The target was NADH-quinone oxidoreductase subunit C from Negativicutes.

Target sequence: MSKQIISSELLLELQTQFSPAVAMIGENNQQALLVDLERLLDVLTRLKNSPEYQFNLLSNLTAVDYLEYFEVVYHLYSLPLKQSVTVKTRCTNDQAHVPSVTALWPSADFQEREVYDLLGIGFTGHPNLRRILMPDDFPEHPLRKAYQFTPNGEKG

Starting binder sequence: NRKRRDAMEYVDSLVQRLEILEEIGASEELIRNVKELIEIALAILEKRNRKLYRRIKRRVREFFRRR

Backbone model:
Amino acid sequence: MSKQIISSELLLELQTQFSPAVAMIGENNQQALLVDLERLLDVLTRLKNSPEYQFNLLSNLTAVDYLEYFEVVYHLYSLPLKQSVTVKTRCTNDQAHVPSVTALWPSADFQEREVYDLLGIGFTGHPNLRRILMPDDFPEHPLRKAYQFTPNGEKG
Amino acid sequence: NRKRRDAMEYVDSLVQRLEILEEIGASEELIRNVKELIEIALAILEKRNRKLYRRIKRRVREFFRRR
């Protein structure tokens, strides 16, 4: 069964409209759109609302710690058009913030809190960004690669 | 009370996310990652709140039994 990936014509149109803020990265089923942080909401809004895109489902939101920066990954699906796209954006570890997408997809509420709790990425505009699994005053984000266990929980 | 409700809703949202990912044919890697998140959430809850852990674990077991 072939992968239901957004057509290359639609991707090219998106890249052109937001040039140079959108780049294609990866190959085959690892293909994704890398979007500059300052244009992220504009690109995601077009992907959700425009009739040729209609990505009405955020199927997953995750993040990857590349030590010097975080990469936030949005897996989008269009139920009407049966197509998928992966969008990525990057933020630096010392300024680890991206805009919240809860206004676009309410299902992002817990997914953004999950990422905040475990990796320490902030989501600007989230209505109630607070930890879920770790205690509110826990000083660490345990899925960061720089996280190291110590007997007192201190970080060097 | 809100924290208890949040944890229950979060785990329910993970199960729902898993169901949706399976329905749309998401990659096995993505599905496995969500299953791992459920396991991580249960392990943390067991250490932090055993009463809530038992309640949530029962809901997760029931979900997997029906499948």

Every structure and binding outcome described here came from computation, and nothing was measured experimentally.

## Round 1: E9W and I20W

Two residues in the binder's first helix became tryptophan: E9, which lay against target F110, and I20, which rested on target L57. The variant was predicted to bind far worse than the starting design, which remained the running best. No reliable pose emerged. At least one bulky ring may have been hard to accommodate, but there were no contacts to show which.

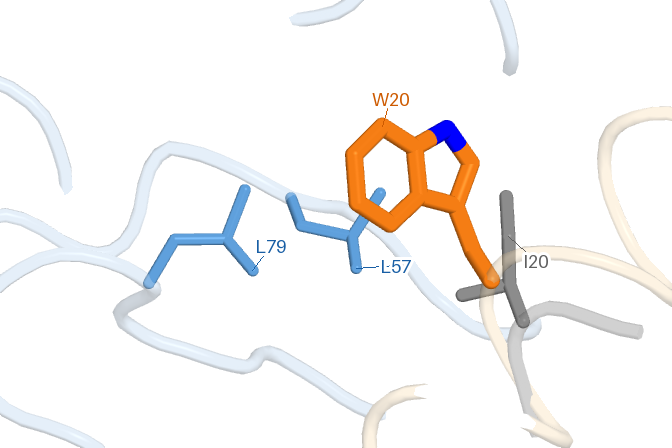
I20W near target L57 and L79, with the old side chain gray, the new one orange and target residues blue. The close-ups each come from a single predicted structure, whose polar contacts are dashed; the description keeps to bonds found in a majority of the models.

## Round 2: L14N and L30R

L14, in the first helix, only grazed target E114, while L30, in the second, packed against target N60 and H75. Together the edits were predicted to impair binding. The pose shifted, and N14 had no stable contact. R30 kept leucine's partners, and binder R17 gained a hydrogen bond to target Q111. Polar replacements may have sacrificed useful hydrophobic packing, within the binder or against the target.

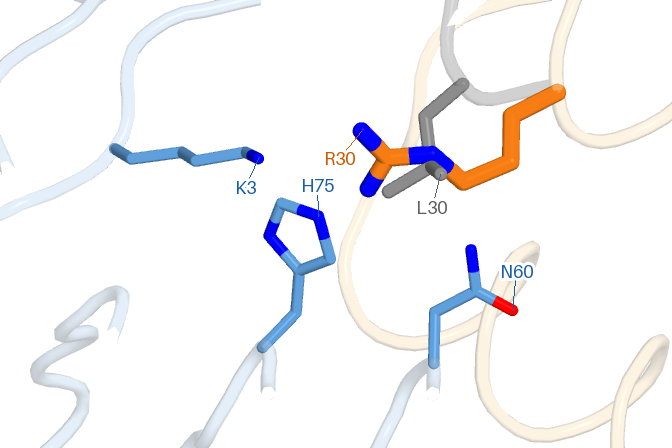
L30R with target K3, N60 and H75.

## Round 3: E9F and E46K

E9 touched target F110, whereas E46, in the second helix, had no steady partner on the target. This pair gave a better predicted binder and became the running best. F9 still packed on F110, and K46 made no lasting contact. Aromatic packing or the added positive charge could have helped, but the contacts did not distinguish them.

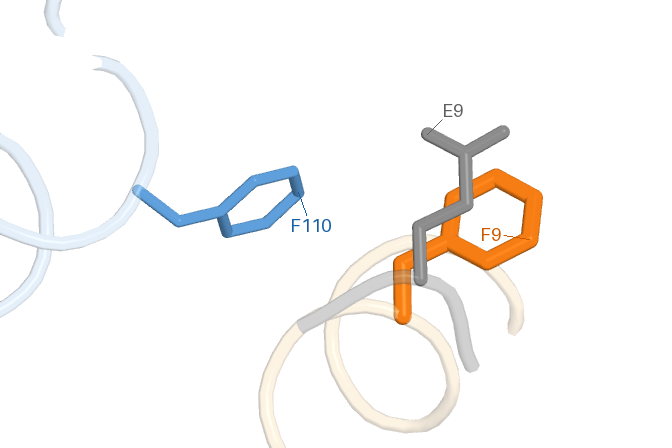
E9F beside target F110.

## Round 4: I24A and A26F

I24, late in the first helix, packed on target Y77, and A26, in the following loop, brushed target K3. Binding was predicted to be far worse. A24 lost its hold on the target, F26 only skimmed target S59, and binder L30 came away from target N60. The new ring apparently did not replace the packing that isoleucine had supplied.

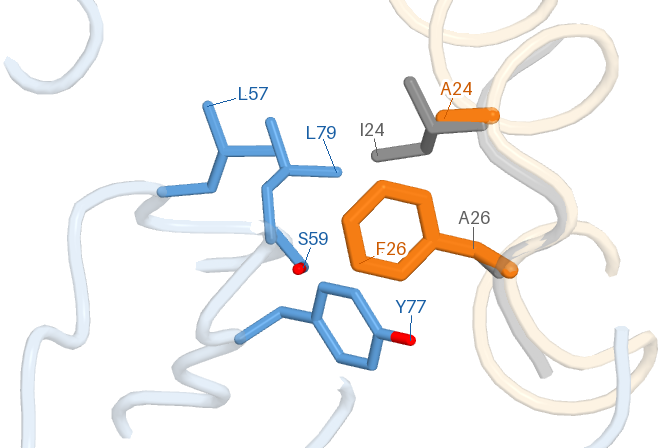
A26F and I24A near target L57, S59, Y77 and L79, with the old binder laid onto the new pose.

## Round 5: E29H and R48G

In the second helix, E29 lightly touched target Q30, and R48 lay against target P135 and F138. The edits were predicted to destabilize the complex greatly. Neither new residue held a contact. Binder A41 and L45 also lost target L133, and binder I44 lost target M134. Glycine removes the side chain and favors helices poorly, so it may have loosened this whole stretch.

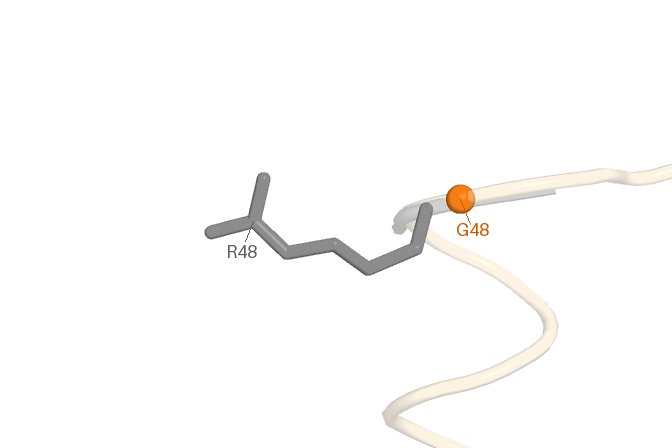
R48G, with the old binder laid onto the new pose and no target residue close enough to draw.

## Round 6: K3R and Y10R

Both edits fell in the first helix. K3 hydrogen-bonded to the backbone of target R131 and M134 and formed a salt bridge with target D136. Y10 packed among target F110, E114, I132 and L133 and hydrogen-bonded to E114.

The result was a far poorer predicted binder with no dependable pose. Exchanging an aromatic ring for a flexible cation in largely hydrophobic surroundings was a plausible cause, although K3R may have contributed.

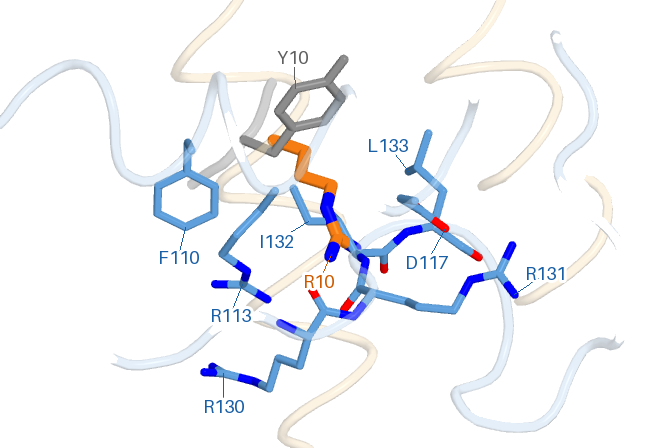
Y10R amid target F110, R113, D117 and R130 to L133, with the variant laid onto the earlier design's pose.

## Round 7: A7Q and R48D

A7, in the first helix, just reached target I132, and R48 packed on target P135 and F138. Predicted binding was essentially unchanged, and the round 3 design stayed the running best.

In a shifted pose, D48 had no steady contact, but Q7 packed on I132 and hydrogen-bonded to its backbone. Binder S13, Y53 and K57 gained packing on target F110, M134 and Y147, respectively, while binder R2, L30 and A41 lost contacts. The gains may have offset the losses.

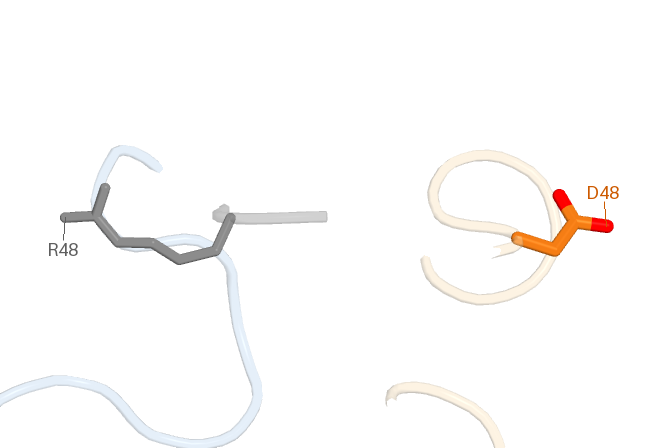
R48D, with the old binder laid onto the new pose and no target residue within drawing range.

## Round 8: I20L and I44M

In the running best, I20 made only slight contact with target L57, and I44, in the second helix, packed on target L133 and M134. These conservative edits were predicted to impair binding severely. L20 packed on target L57 and S59, and M44 kept isoleucine's partners. However, binder A41 and L45 lost L133, and binder K3 lost its bond to target R131. Side-chain shape seemed to matter beyond hydrophobicity alone.

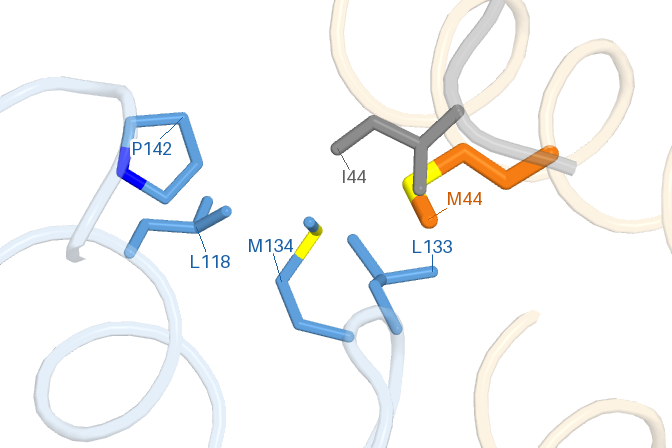
I44M with target L118, L133, M134 and P142.

## Round 9: Y10F and L30Q

Y10 sat in the cluster around target F110 and hydrogen-bonded to target E114, while L30 contacted target N60 and H75. The variant was predicted to bind worse. F10 preserved the packing but lacked the hydroxyl needed for the hydrogen bond, and Q30 retained only H75. Either loss could have been responsible.

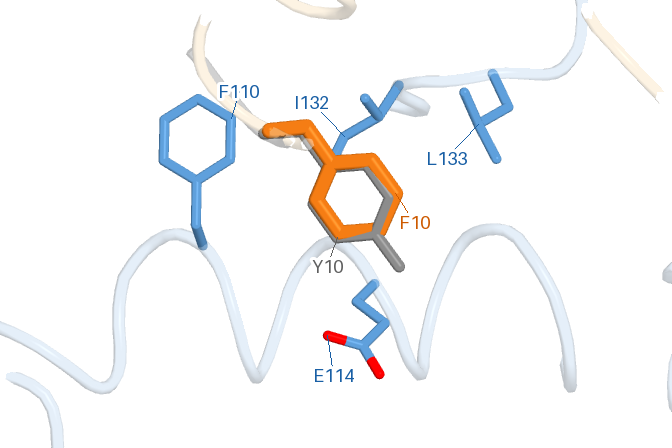
Y10F among target F110, E114, I132 and L133.

## Round 10: F9E and I44V

F9 rested on target F110, and I44 on target L133 and M134. The pair made a poorer predicted binder. E9 still reached F110, but V44 no longer reached M134. As in round 8, binder A41 and L45 lost L133 and binder K3 lost target R131. That recurring pattern suggested that isoleucine at 44 helped seat its neighbors.

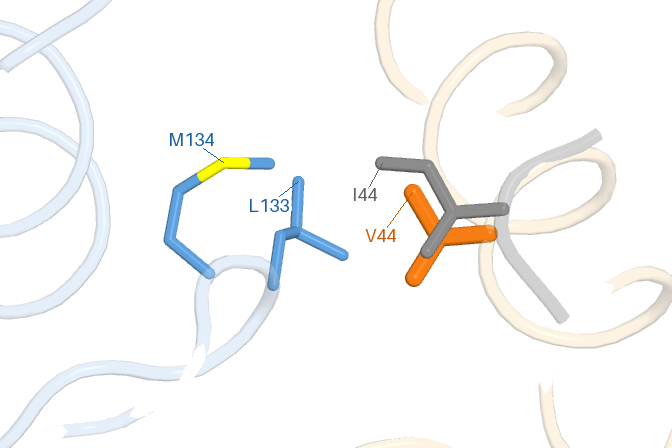
I44V near target L133 and M134, with the old binder laid onto the new pose.

## Round 11: L14S and L37A

L14 grazed target E114, and L37, in the second helix, packed against the same residue. Shrinking both was predicted to destabilize the complex badly, and no trustworthy pose was found. Leucines like these can pack between helices as well as against a partner, so the binder's own fold may have suffered.

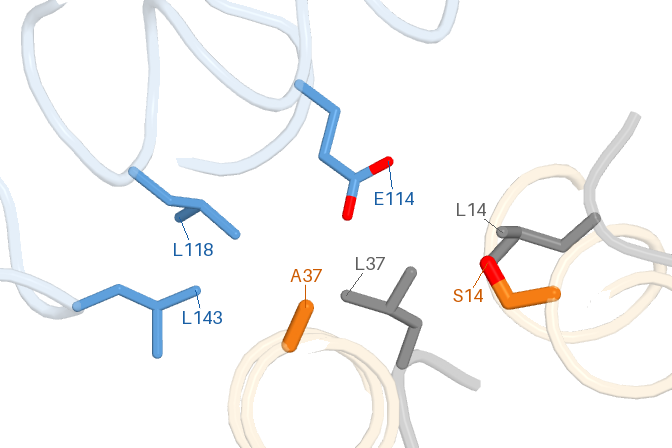
L37A and L14S near target E114, L118 and L143.

## Round 12: F9E and E36R

F9 packed on target F110, while E36, in the second helix, had no consistent target contact. The edits were predicted to improve binding, and this design, still carrying K46, became the running best.

E9 kept the F110 contact, R36 had no steady partner, and binder I24 gained packing on target L57. R36 may have acted indirectly, through charge or helix stability. Since F9E also appeared in round 10, that earlier decline more likely reflected I44V.

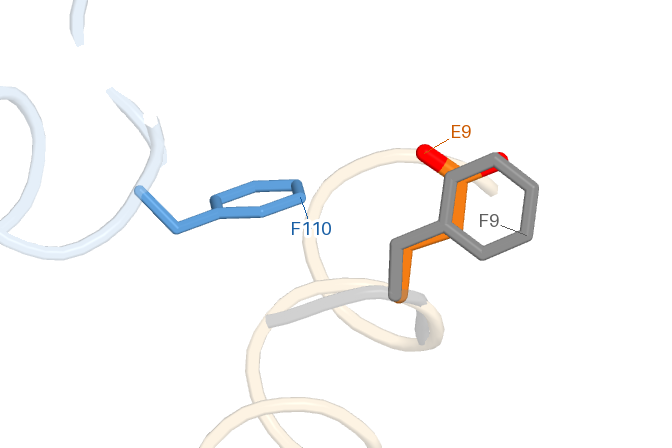
F9E beside target F110.

## Round 13: L30K and R48A

L30 lay on target N60 and H75, and R48 now spanned target M134, P135 and F138. The variant was predicted to bind much worse than the running best. K30 held only H75, A48 lost its contacts, and binder K3 lost its bond to target R131. Alanine was probably too short to cover the hydrophobic patch. Polar replacements for L30 had also accompanied poorer predictions in rounds 2 and 9.

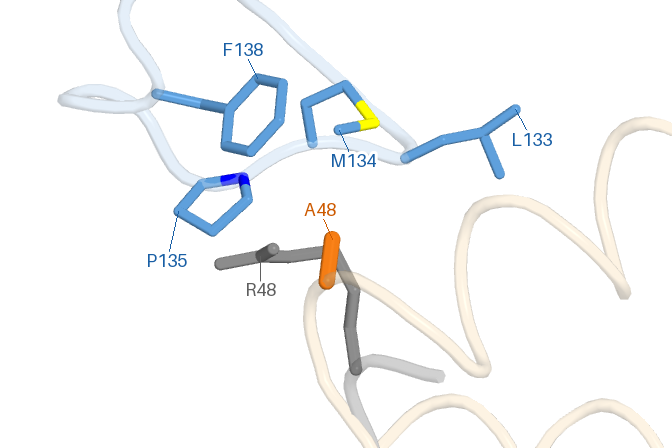
R48A with target L133, M134, P135 and F138.

## Round 14: K3R and S27N

Binder K3 bonded to the backbone of target R131 and M134 and paired with target D136. S27, in the binder's loop, brushed the target's own K3. These edits were predicted to impair binding.

N27 kept that light contact, but R3 lost the hydrogen bonds and salt bridge and merely grazed target I132. Binder I24 also left target L57. Despite its matching charge, arginine's broad tip apparently fitted less well than lysine's compact amine.

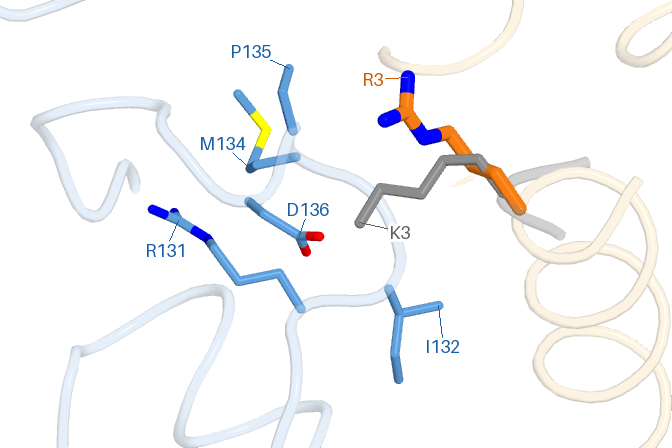
K3R near target R131, I132, M134, P135 and D136.

## Round 15: I20V and L45I

I20 packed on target L57, and L45, in the second helix, on target L133. This variant was a much poorer predicted binder. V20 kept its contact, but I45 did not, and binder I44 lost target M134. Moving the side-chain branch closer to the backbone may have spoiled the fit at 45, though every variant that replaced I20 had fared badly too.

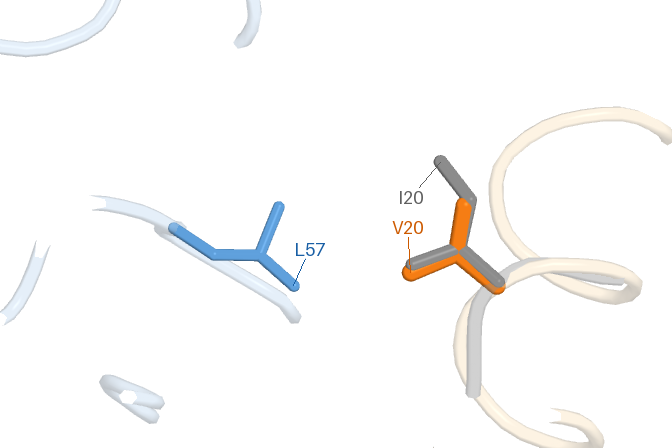
I20V beside target L57.

## Round 16: E9R and K47I

E9 lay against target F110, and K47, in the second helix, hydrogen-bonded to the backbone of target K155. The variant was predicted to bind about as well as the running best and was not carried forward. R9 still packed on F110, while I47 made no steady contact. Position 9 seemed to tolerate either charge, and the bond to the target's tail appeared dispensable.

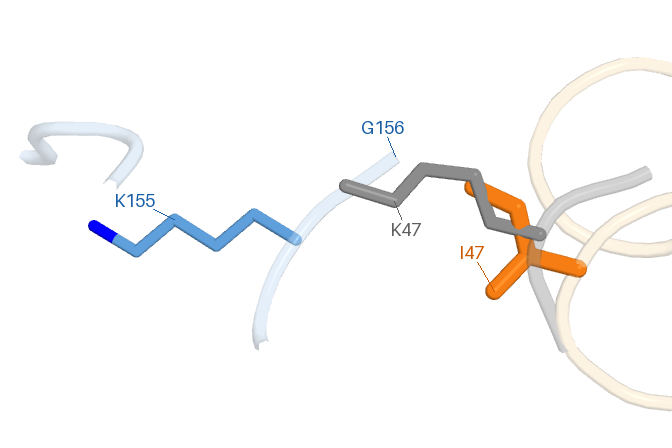
K47I near target K155 and G156.

## Round 17: L14A and A41S

L14 only skimmed target E114, and A41, in the second helix, packed on target L133. The edits were predicted to destabilize the complex substantially. A14 had no stable contact, S41 stayed on L133, and binder R17 gained a hydrogen bond to target Q111.

These contacts did little to explain the decline. A hydroxyl may have suited L133 poorly, but every variant lacking L14 had fallen behind, hinting at a structural role for that leucine.

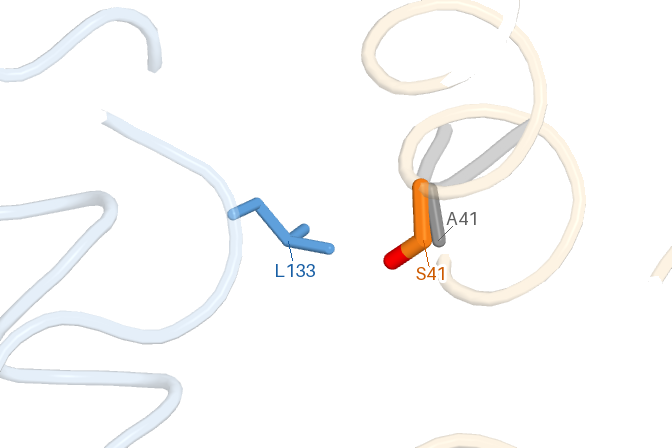
A41S against target L133.

## Round 18: S13T and R48F

S13, in the first helix, lightly touched target F110, and R48 packed on target M134, P135 and F138. The pair was predicted to bind better and became the running best.

T13 still touched F110 only lightly, and F48 kept arginine's partners, although binder K3 lost its bond to target R131. An aromatic ring plausibly suited this nonpolar patch better than a charged side chain, but neither edit was tested alone.

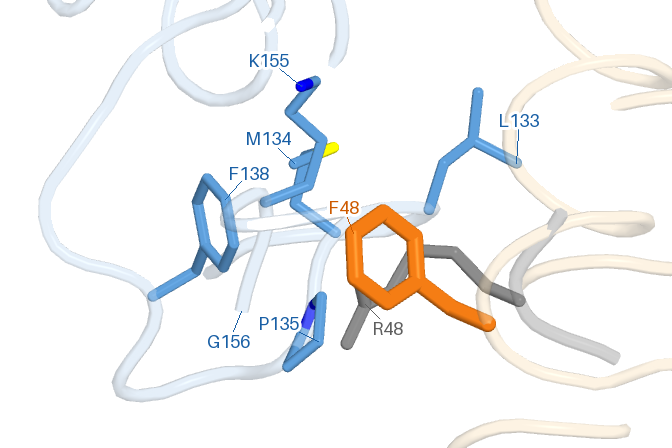
R48F with target L133, M134, P135, F138, K155 and G156.

## The final design and the target's preferences

The round 18 design was the best overall. It carried S13T, E36R, E46K and R48F and was predicted to bind far better than the start, with a confidently modelled interface.

Final binder sequence: NRKRRDAMEYVDTLVQRLEILEEIGASEELIRNVKRLIEIALAILKKFNRKLYRRIKRRVREFFRRR

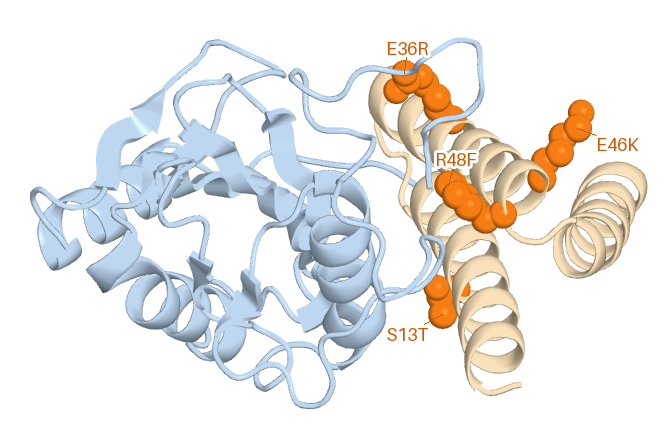
The final complex, with the target pale blue, the binder pale orange and side chains that differ from the start as orange spheres.

The predictions favored close hydrophobic packing on the target's L133 to F138 loop, supplied by a small A41, isoleucine at 44, leucine at 45 and a large side chain at 48, with phenylalanine in the best design. Nearby, they favored tyrosine at binder position 10, whose ring packed among target F110, I132 and L133 while its hydroxyl bonded to E114.

The favored polar contacts included binder K3 with target D136 and the M134 backbone. Binder D6 paired with target R113 and R130, and binder R17 with target E114 and N60, though neither binder residue was edited. Binder I20, L21, I24 and L30 supplied nonpolar side chains toward the target's strands around L57, S59, H75 and Y77.

Because edits came in pairs, individual effects remained uncertain. On balance, the predictions favored keeping L14 and L37 and avoiding arginine at 3, polar residues at 30, tiny residues at 24 or 48, and even conservative swaps at 20, 44 and 45. Positions 9 and 47 appeared to allow more freedom.